A lone tryptophan sits midway along the helical binding site on the SlyX homolog from Hyphomicrobiales, amid a stripe of nonpolar side chains edged with charges. An 88-residue minibinder with two helices was varied against this site, and each candidate was compared with the baseline, the best design so far. All structures and effects on binding came from computer prediction, not experiment.

Target: MVDSPQLTARVLALEMRLTHQDRAIEDLNEIVTRQWREMERLKRLVDRLEAEIAEAEAGRRDLPGKEPPPPHY

Starting binder: MSRIDRLAERAREIREEAEEITRETNADLDAVAAEAGEEGPSGEDLLEIAEEDAETIEAPGEGIEELAERLEALEERLEELEEEAEEA

The two are predicted to dock like this:
């Protein structure tokens, strides 16, 4: 029969290893969350860039034609 | 510097930042995997677990690949604008 103190020590060692694994998972969650936040910032910059390009495209296509001046009544 | 040139520079800067974020994230994942120990899960295994947790948080925006595709499309539109400006 295994001694109770030896079984207790083995259980404590396994619990410490599980705690280490849980901490590693938490660290990974923080890394992924930070990457997501940084990517969201870049996404907003790309959204702004796309809007400015669309404005430039519209300015090139929507040049004022040779319209008669509006009537002045 | 023209407005088209400034927009092209912004696109290049965003692409470089996305690449840097990717490299930094990979380095951080490798460091966590190394600290988890020789008998612990690999960095790929730990990343898979972390990605499952991120799904429950409803966190994902566009991935790196989708951002790169958007930038490539925008760069093509800038090239068209540059060609039209030179022909005008």

## Candidate 1

Leu7Ile and Arg70Trp replaced a binder leucine lying against target Leu49, Glu52 and Ile53, and an arginine that touched Val46 and paired with target Asp47 and Glu50. The pair was predicted to be severely damaging. No reliable pose emerged; lost charge pairing or poorer packing could have been responsible.

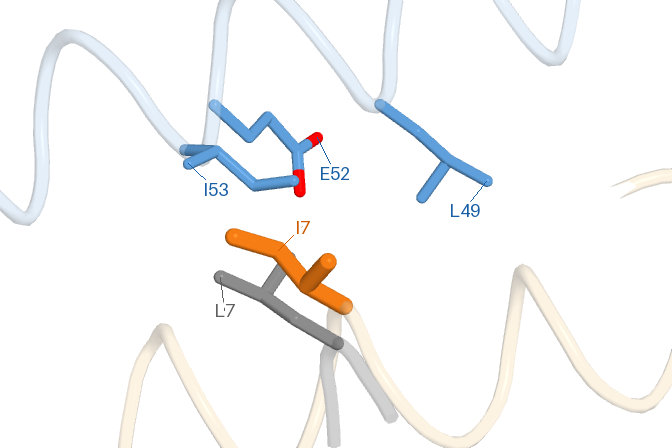
Leu7Ile near target Leu49, Glu52 and Ile53, with the old side chain gray, the new one orange and target residues blue. Each close-up shows one of several predicted models, with close polar atoms joined by dashes; the description keeps to bonds found in a majority of the models.

## Candidate 2

Arg10Ser removed a salt bridge to target Glu52, and Ile14Val shortened a side chain touching Leu42, Leu45 and Val46. Computed binding went down. The pose shifted, with Ser10 against target Leu49 and Val14 reaching only Leu45, suggesting that the smaller residues covered the stripe less well.

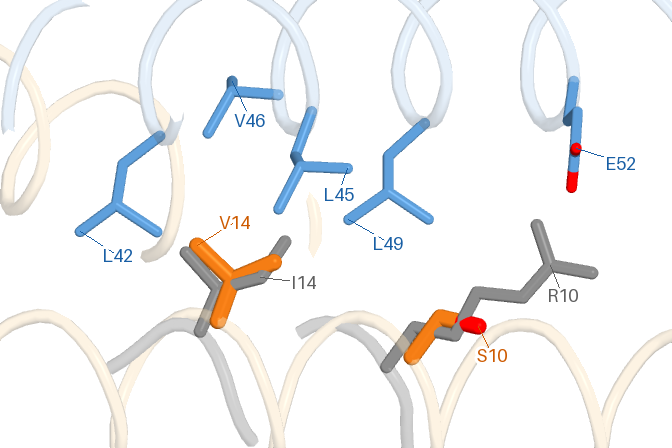
Arg10Ser and Ile14Val near target Leu42, Leu45, Val46, Leu49 and Glu52.

## Candidate 3

Ile14Leu, Asp53Met and Leu78Val altered binder residues that, respectively, contacted target Leu42, Leu45 and Val46, grazed Ile25 and Asn29, and touched Ile53. The set was predicted to weaken binding. Leu14 added target Leu49, Met53 reached Leu28 and Val32, and Val78 kept Ile53. However, binder Glu17 and Ile21 lost target Leu42, possibly offsetting those gains.

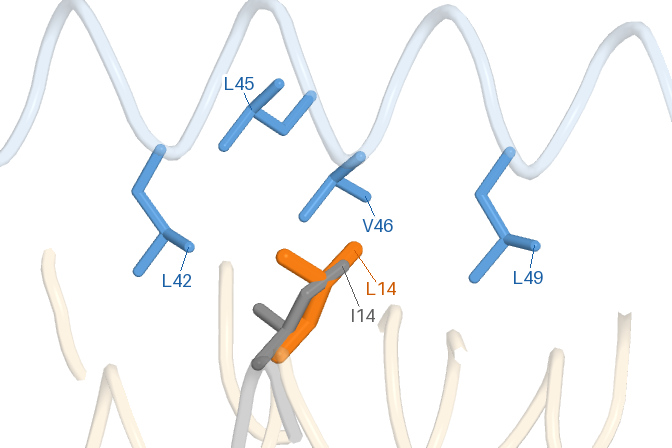
Ile14Leu near target Leu42, Leu45, Val46 and Leu49.

## Candidate 4

Asp28Pro, Ala50Met and Ala59Ser came together. Binder Asp28 had touched target Ile31 and paired with Arg34, Ala50 had faced Leu28, and Ala59 had no stable partner. Computed binding fell sharply, and the complex could not be placed reliably. Proline may have disrupted the first helix, or methionine crowded the interface.

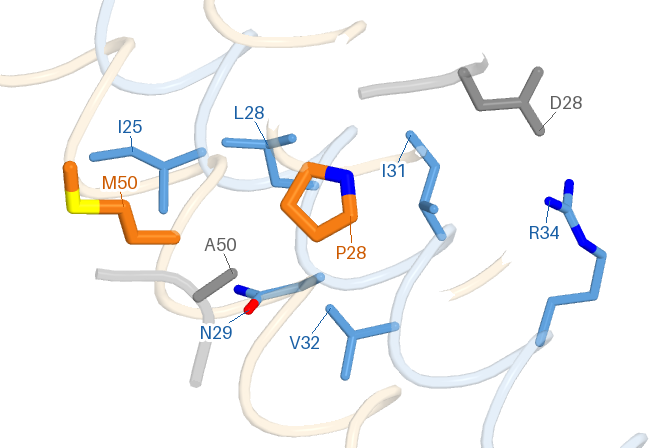
Asp28Pro and Ala50Met, overlaid on the earlier pose, near target Leu28, Ile31 and Arg34.

## Candidate 5

Leu7Thr and Ala11Val changed the leucine against target Leu49, Glu52 and Ile53 and an alanine grazing Leu49. They were predicted to diminish binding greatly. Thr7 kept only Leu49, Val11 still just grazed it, and salt bridges to target Glu52 and Glu55 disappeared. Position 7 perhaps needed leucine's reach and shape.

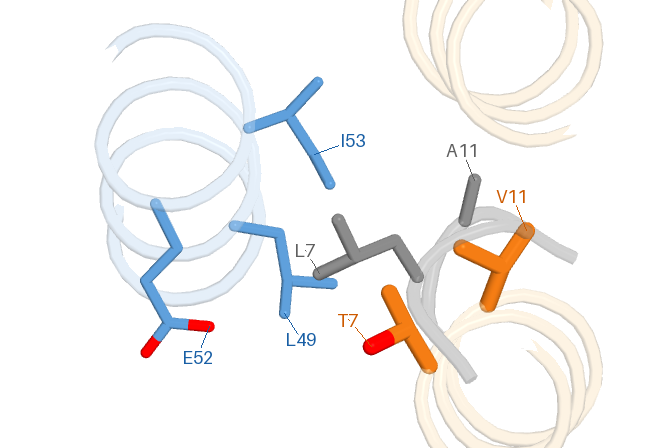
Leu7Thr and Ala11Val near target Leu49, Glu52 and Ile53.

## Candidate 6

Arg77Glu reversed a charge paired with target Glu50 and Glu57 beside Ile53, while Ala85Leu enlarged a residue skimming Arg60. The combination was predicted to be highly damaging. No dependable pose remained, plausibly because the new glutamate repelled the target's glutamates.

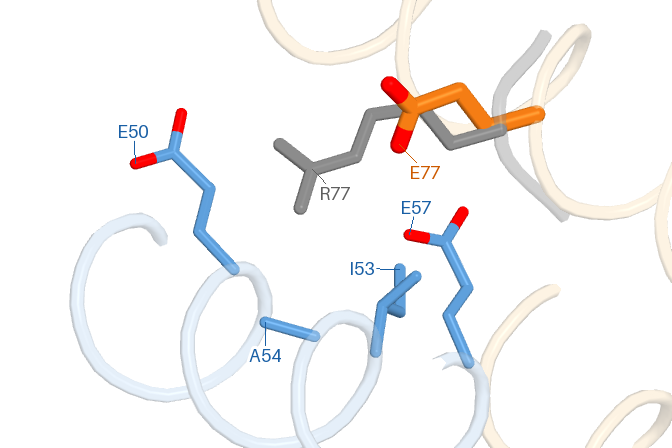
Arg77Glu near target Glu50, Ile53, Ala54 and Glu57.

## Candidate 7

Pro60Asp replaced a residue without a stable partner, and Arg70Lys replaced the arginine engaging target Val46, Asp47 and Glu50. Computed binding declined. Asp60 met target Gln35 and Met39, while Lys70 kept Val46 and Glu50 but lost Asp47. A charge beside methionine may have been costly, though the effects were not separated.

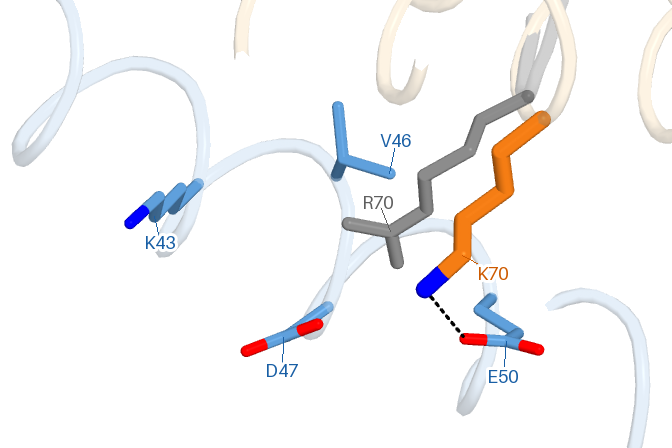
Arg70Lys near target Lys43, Val46, Asp47 and Glu50.

## Candidate 8

Leu29Val, Asp45Glu and Asp53Pro changed a leucine touching target Ile31, an aspartate with no lasting contact and another grazing Ile25 and Asn29. They were predicted to strengthen binding and entered the baseline. Val29 moved to target Leu28 and binder Arg10 gained Leu49, but neither Glu45 nor Pro53 held a contact, leaving the gain largely unexplained.

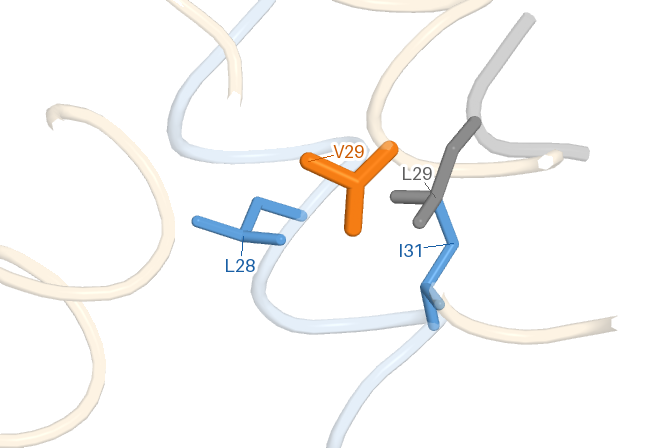
Leu29Val near target Leu28 and Ile31.

## Candidate 9

Glu58Met altered a residue skimming target Trp36, and Leu74Phe one resting on Leu49, Glu50 and Ile53. Both together were predicted to be tolerated, without benefit, and the baseline stood. Met58 remained peripheral, while Phe74 kept Leu49 and Ile53, suggesting room for a ring there.

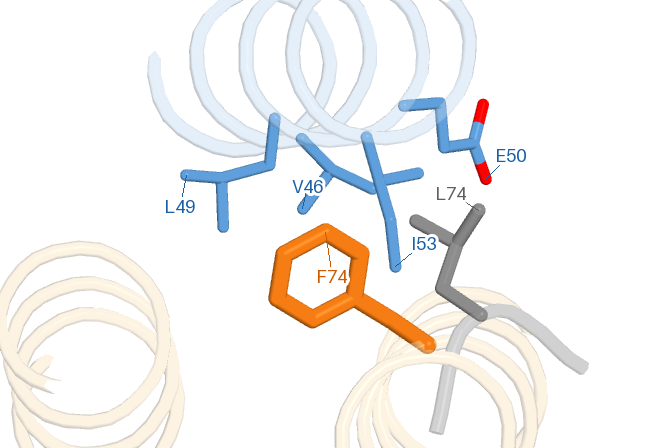
Leu74Phe near target Val46, Leu49, Glu50 and Ile53.

## Candidate 10

Ala11Val and Val29Met enlarged binder residues that grazed target Leu49 and touched Leu28, respectively. Computed binding hardly moved. Met29 added target Ile31, and Val11 stayed marginal. This made Leu7Thr the likelier cause of candidate 5's decline.

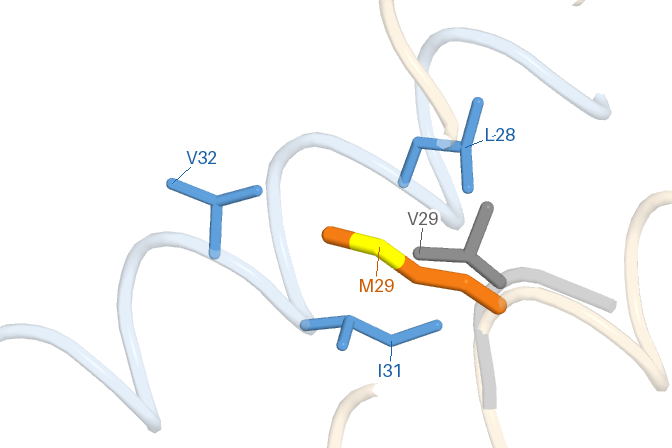
Val29Met near target Leu28, Ile31 and Val32.

## Candidate 11

Pro60Asn and Ile64Phe replaced a proline brushing target Val32 and an isoleucine against Met39. The pair was predicted to boost binding and was carried forward. Asn60 hydrogen-bonded to target Gln35 and touched Trp36 and Met39, while Phe64 covered Gln35 and Met39. A neutral amide, able to donate hydrogen bonds, may have suited this patch better than the earlier aspartate.

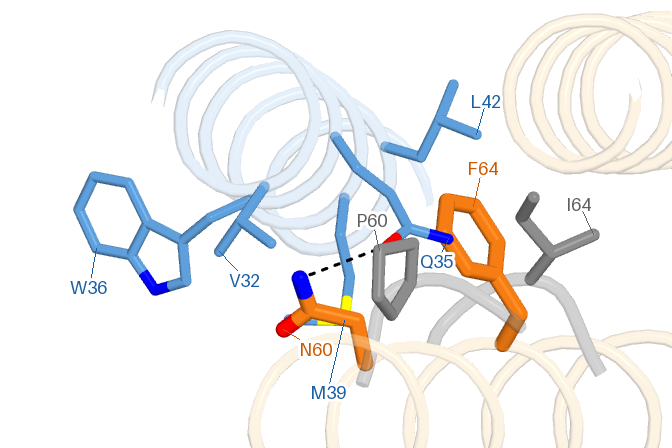
Pro60Asn and Ile64Phe near target Gln35, Trp36 and Met39.

## Candidate 12

Glu35Asp shortened a binder acid close to target Asp27, and Arg70Lys again changed the partner of Val46, Asp47 and Glu50. Computed binding stayed level. Asp35 withdrew from the like charge, and Lys70 kept Val46 and the Glu50 bridge. Lysine therefore seemed adequate, casting suspicion on Pro60Asp in candidate 7.

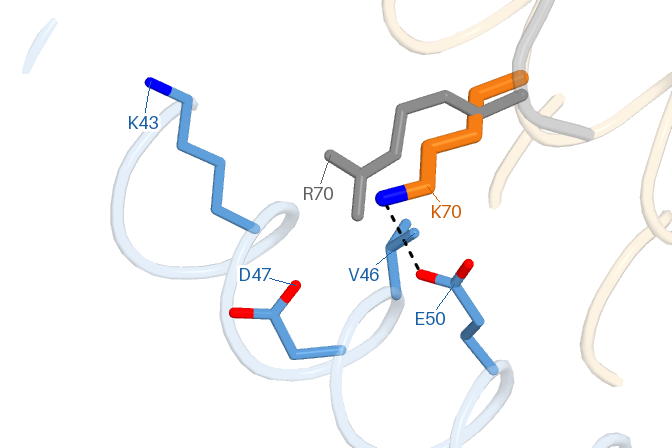
Arg70Lys near target Lys43, Val46, Asp47 and Glu50.

## Candidate 13

Gly63Ser added a side chain where the binder skimmed target Met39, and Leu74Thr shrank the residue against Leu49, Glu50 and Ile53. The changes were predicted to be tolerated but brought no gain. Ser63 touched Met39 and hydrogen-bonded to target Lys43; Thr74 retained Leu49 and Ile53. Position 74 appeared permissive about size.

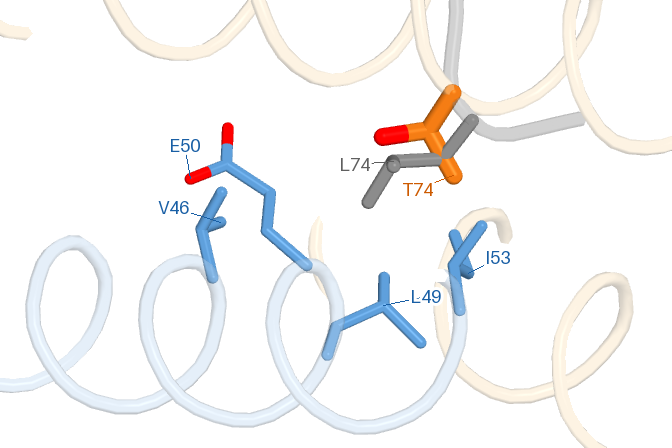
Leu74Thr near target Val46, Leu49, Glu50 and Ile53.

## Candidate 14

Val32Ala and Ile57Ala trimmed binder residues touching target Ala24 and Val32, respectively. Predicted binding was essentially unchanged. Both alanines only brushed the target, implying that the larger side chains had contributed little in this baseline.

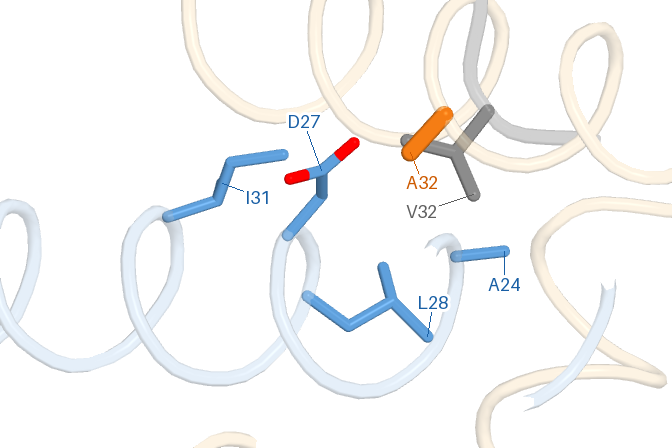
Val32Ala near target Ala24, Asp27, Leu28 and Ile31.

## Candidate 15

Ile14Leu revisited the residue against target Leu42, Leu45 and Val46, and Pro41Ile replaced a loop proline touching Gln21. The pair was predicted to be advantageous and became the baseline. Leu14 kept only Leu45, but Ile41 covered target His20 and Gln21, which gained hydrogen bonds from binder Glu39 and Glu45, respectively. The loop region was the likelier source, although neither substitution was tested alone.

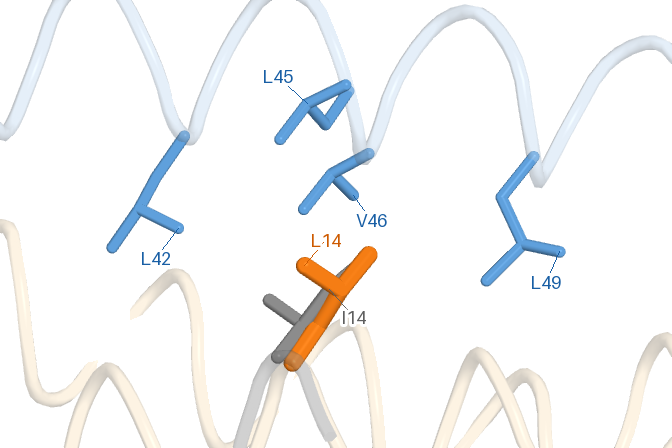
Ile14Leu near target Leu42, Leu45, Val46 and Leu49.

## Candidate 16

Glu17Gln neutralized a residue paired with target Arg41, touching Leu42 and close to Glu38. Phe64Ile removed a ring spanning target Gln35, Glu38, Met39 and Leu42. Computed binding held steady. Gln17 hydrogen-bonded to Arg41, and Ile64 kept only Met39. Either the ring was dispensable or relief of repulsion from Glu38 compensated.

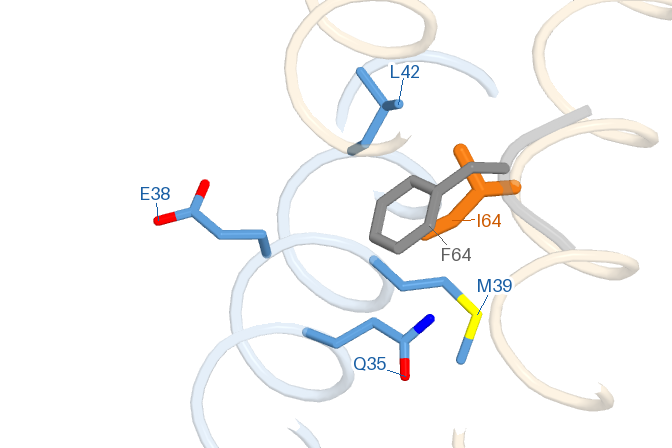
Phe64Ile near target Gln35, Glu38, Met39 and Leu42.

## Candidate 17

Glu39Asn changed the hydrogen-bond partner of target His20, and Thr56Ala a residue against Val32 and Trp36. Computed binding showed no clear change. Asn39 touched His20 without the bond, and Ala56 kept only Val32, so neither lost interaction seemed essential.

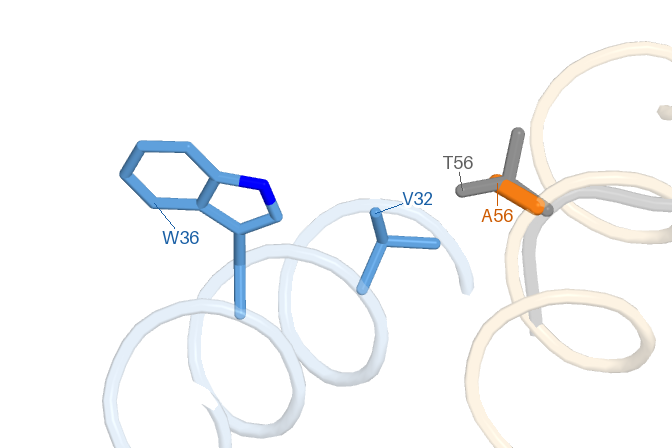
Thr56Ala near target Val32 and Trp36.

## Candidate 18

Glu24Arg, Glu39Asn and Ile57His replaced a glutamate without a stable partner, the glutamate bonded to target His20, and an isoleucine contacting Leu28, Ile31, Val32 and Gln35. The set was predicted to be tolerated, with no advantage. Arg24 paired with target Glu38 but approached Arg34, Asn39 bonded to His20, and His57 kept only Val32. Gains and losses may have cancelled.

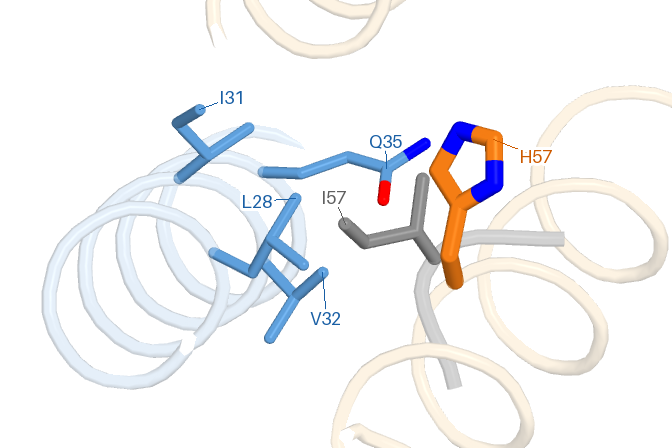
Ile57His near target Leu28, Ile31, Val32 and Gln35.

## What the predictions favored

Candidate 15 was the best design, with a confidently modelled interface and far stronger predicted binding than the start. It carried Ile14Leu, Leu29Val, Pro41Ile, Asp45Glu, Asp53Pro, Pro60Asn and Ile64Phe.

Final binder: MSRIDRLAERARELREEAEEITRETNADVDAVAAEAGEEGISGEELLEIAEEPAETIEANGEGFEELAERLEALEERLEELEEEAEEA

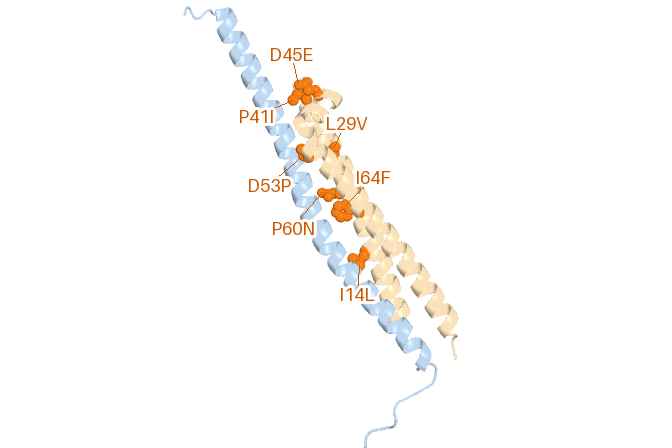
The final complex, with the target pale blue, the binder pale orange and substituted side chains as orange spheres.

The predictions favored nonpolar coverage of the target's stripe: binder Leu7 against Leu49 and Ile53, leucine or isoleucine at 14 against Leu45, and Leu67 against Met39, Leu42 and Val46, though Leu67 was never varied. Positive charges at binder positions 70 and 77 complemented target Asp47, Glu50 and Glu57, while binder Asp28 paired with target Arg34. Gains accompanied neutral Asn60 beside target Gln35, with Phe64 nearby, and a nonpolar loop residue, Ile41, against target His20 and Gln21. Binder positions 29, 57 and 74 accepted varied side chains, and contact with target Trp36 appeared optional.

Because substitutions came in groups, the cautions remained inferences. The predictions disfavored beta-branched residues at binder position 7, shrinking 10 and 14 together, proline at 28 combined with bulk at 50, tryptophan at 70, and acids at 60 or 77.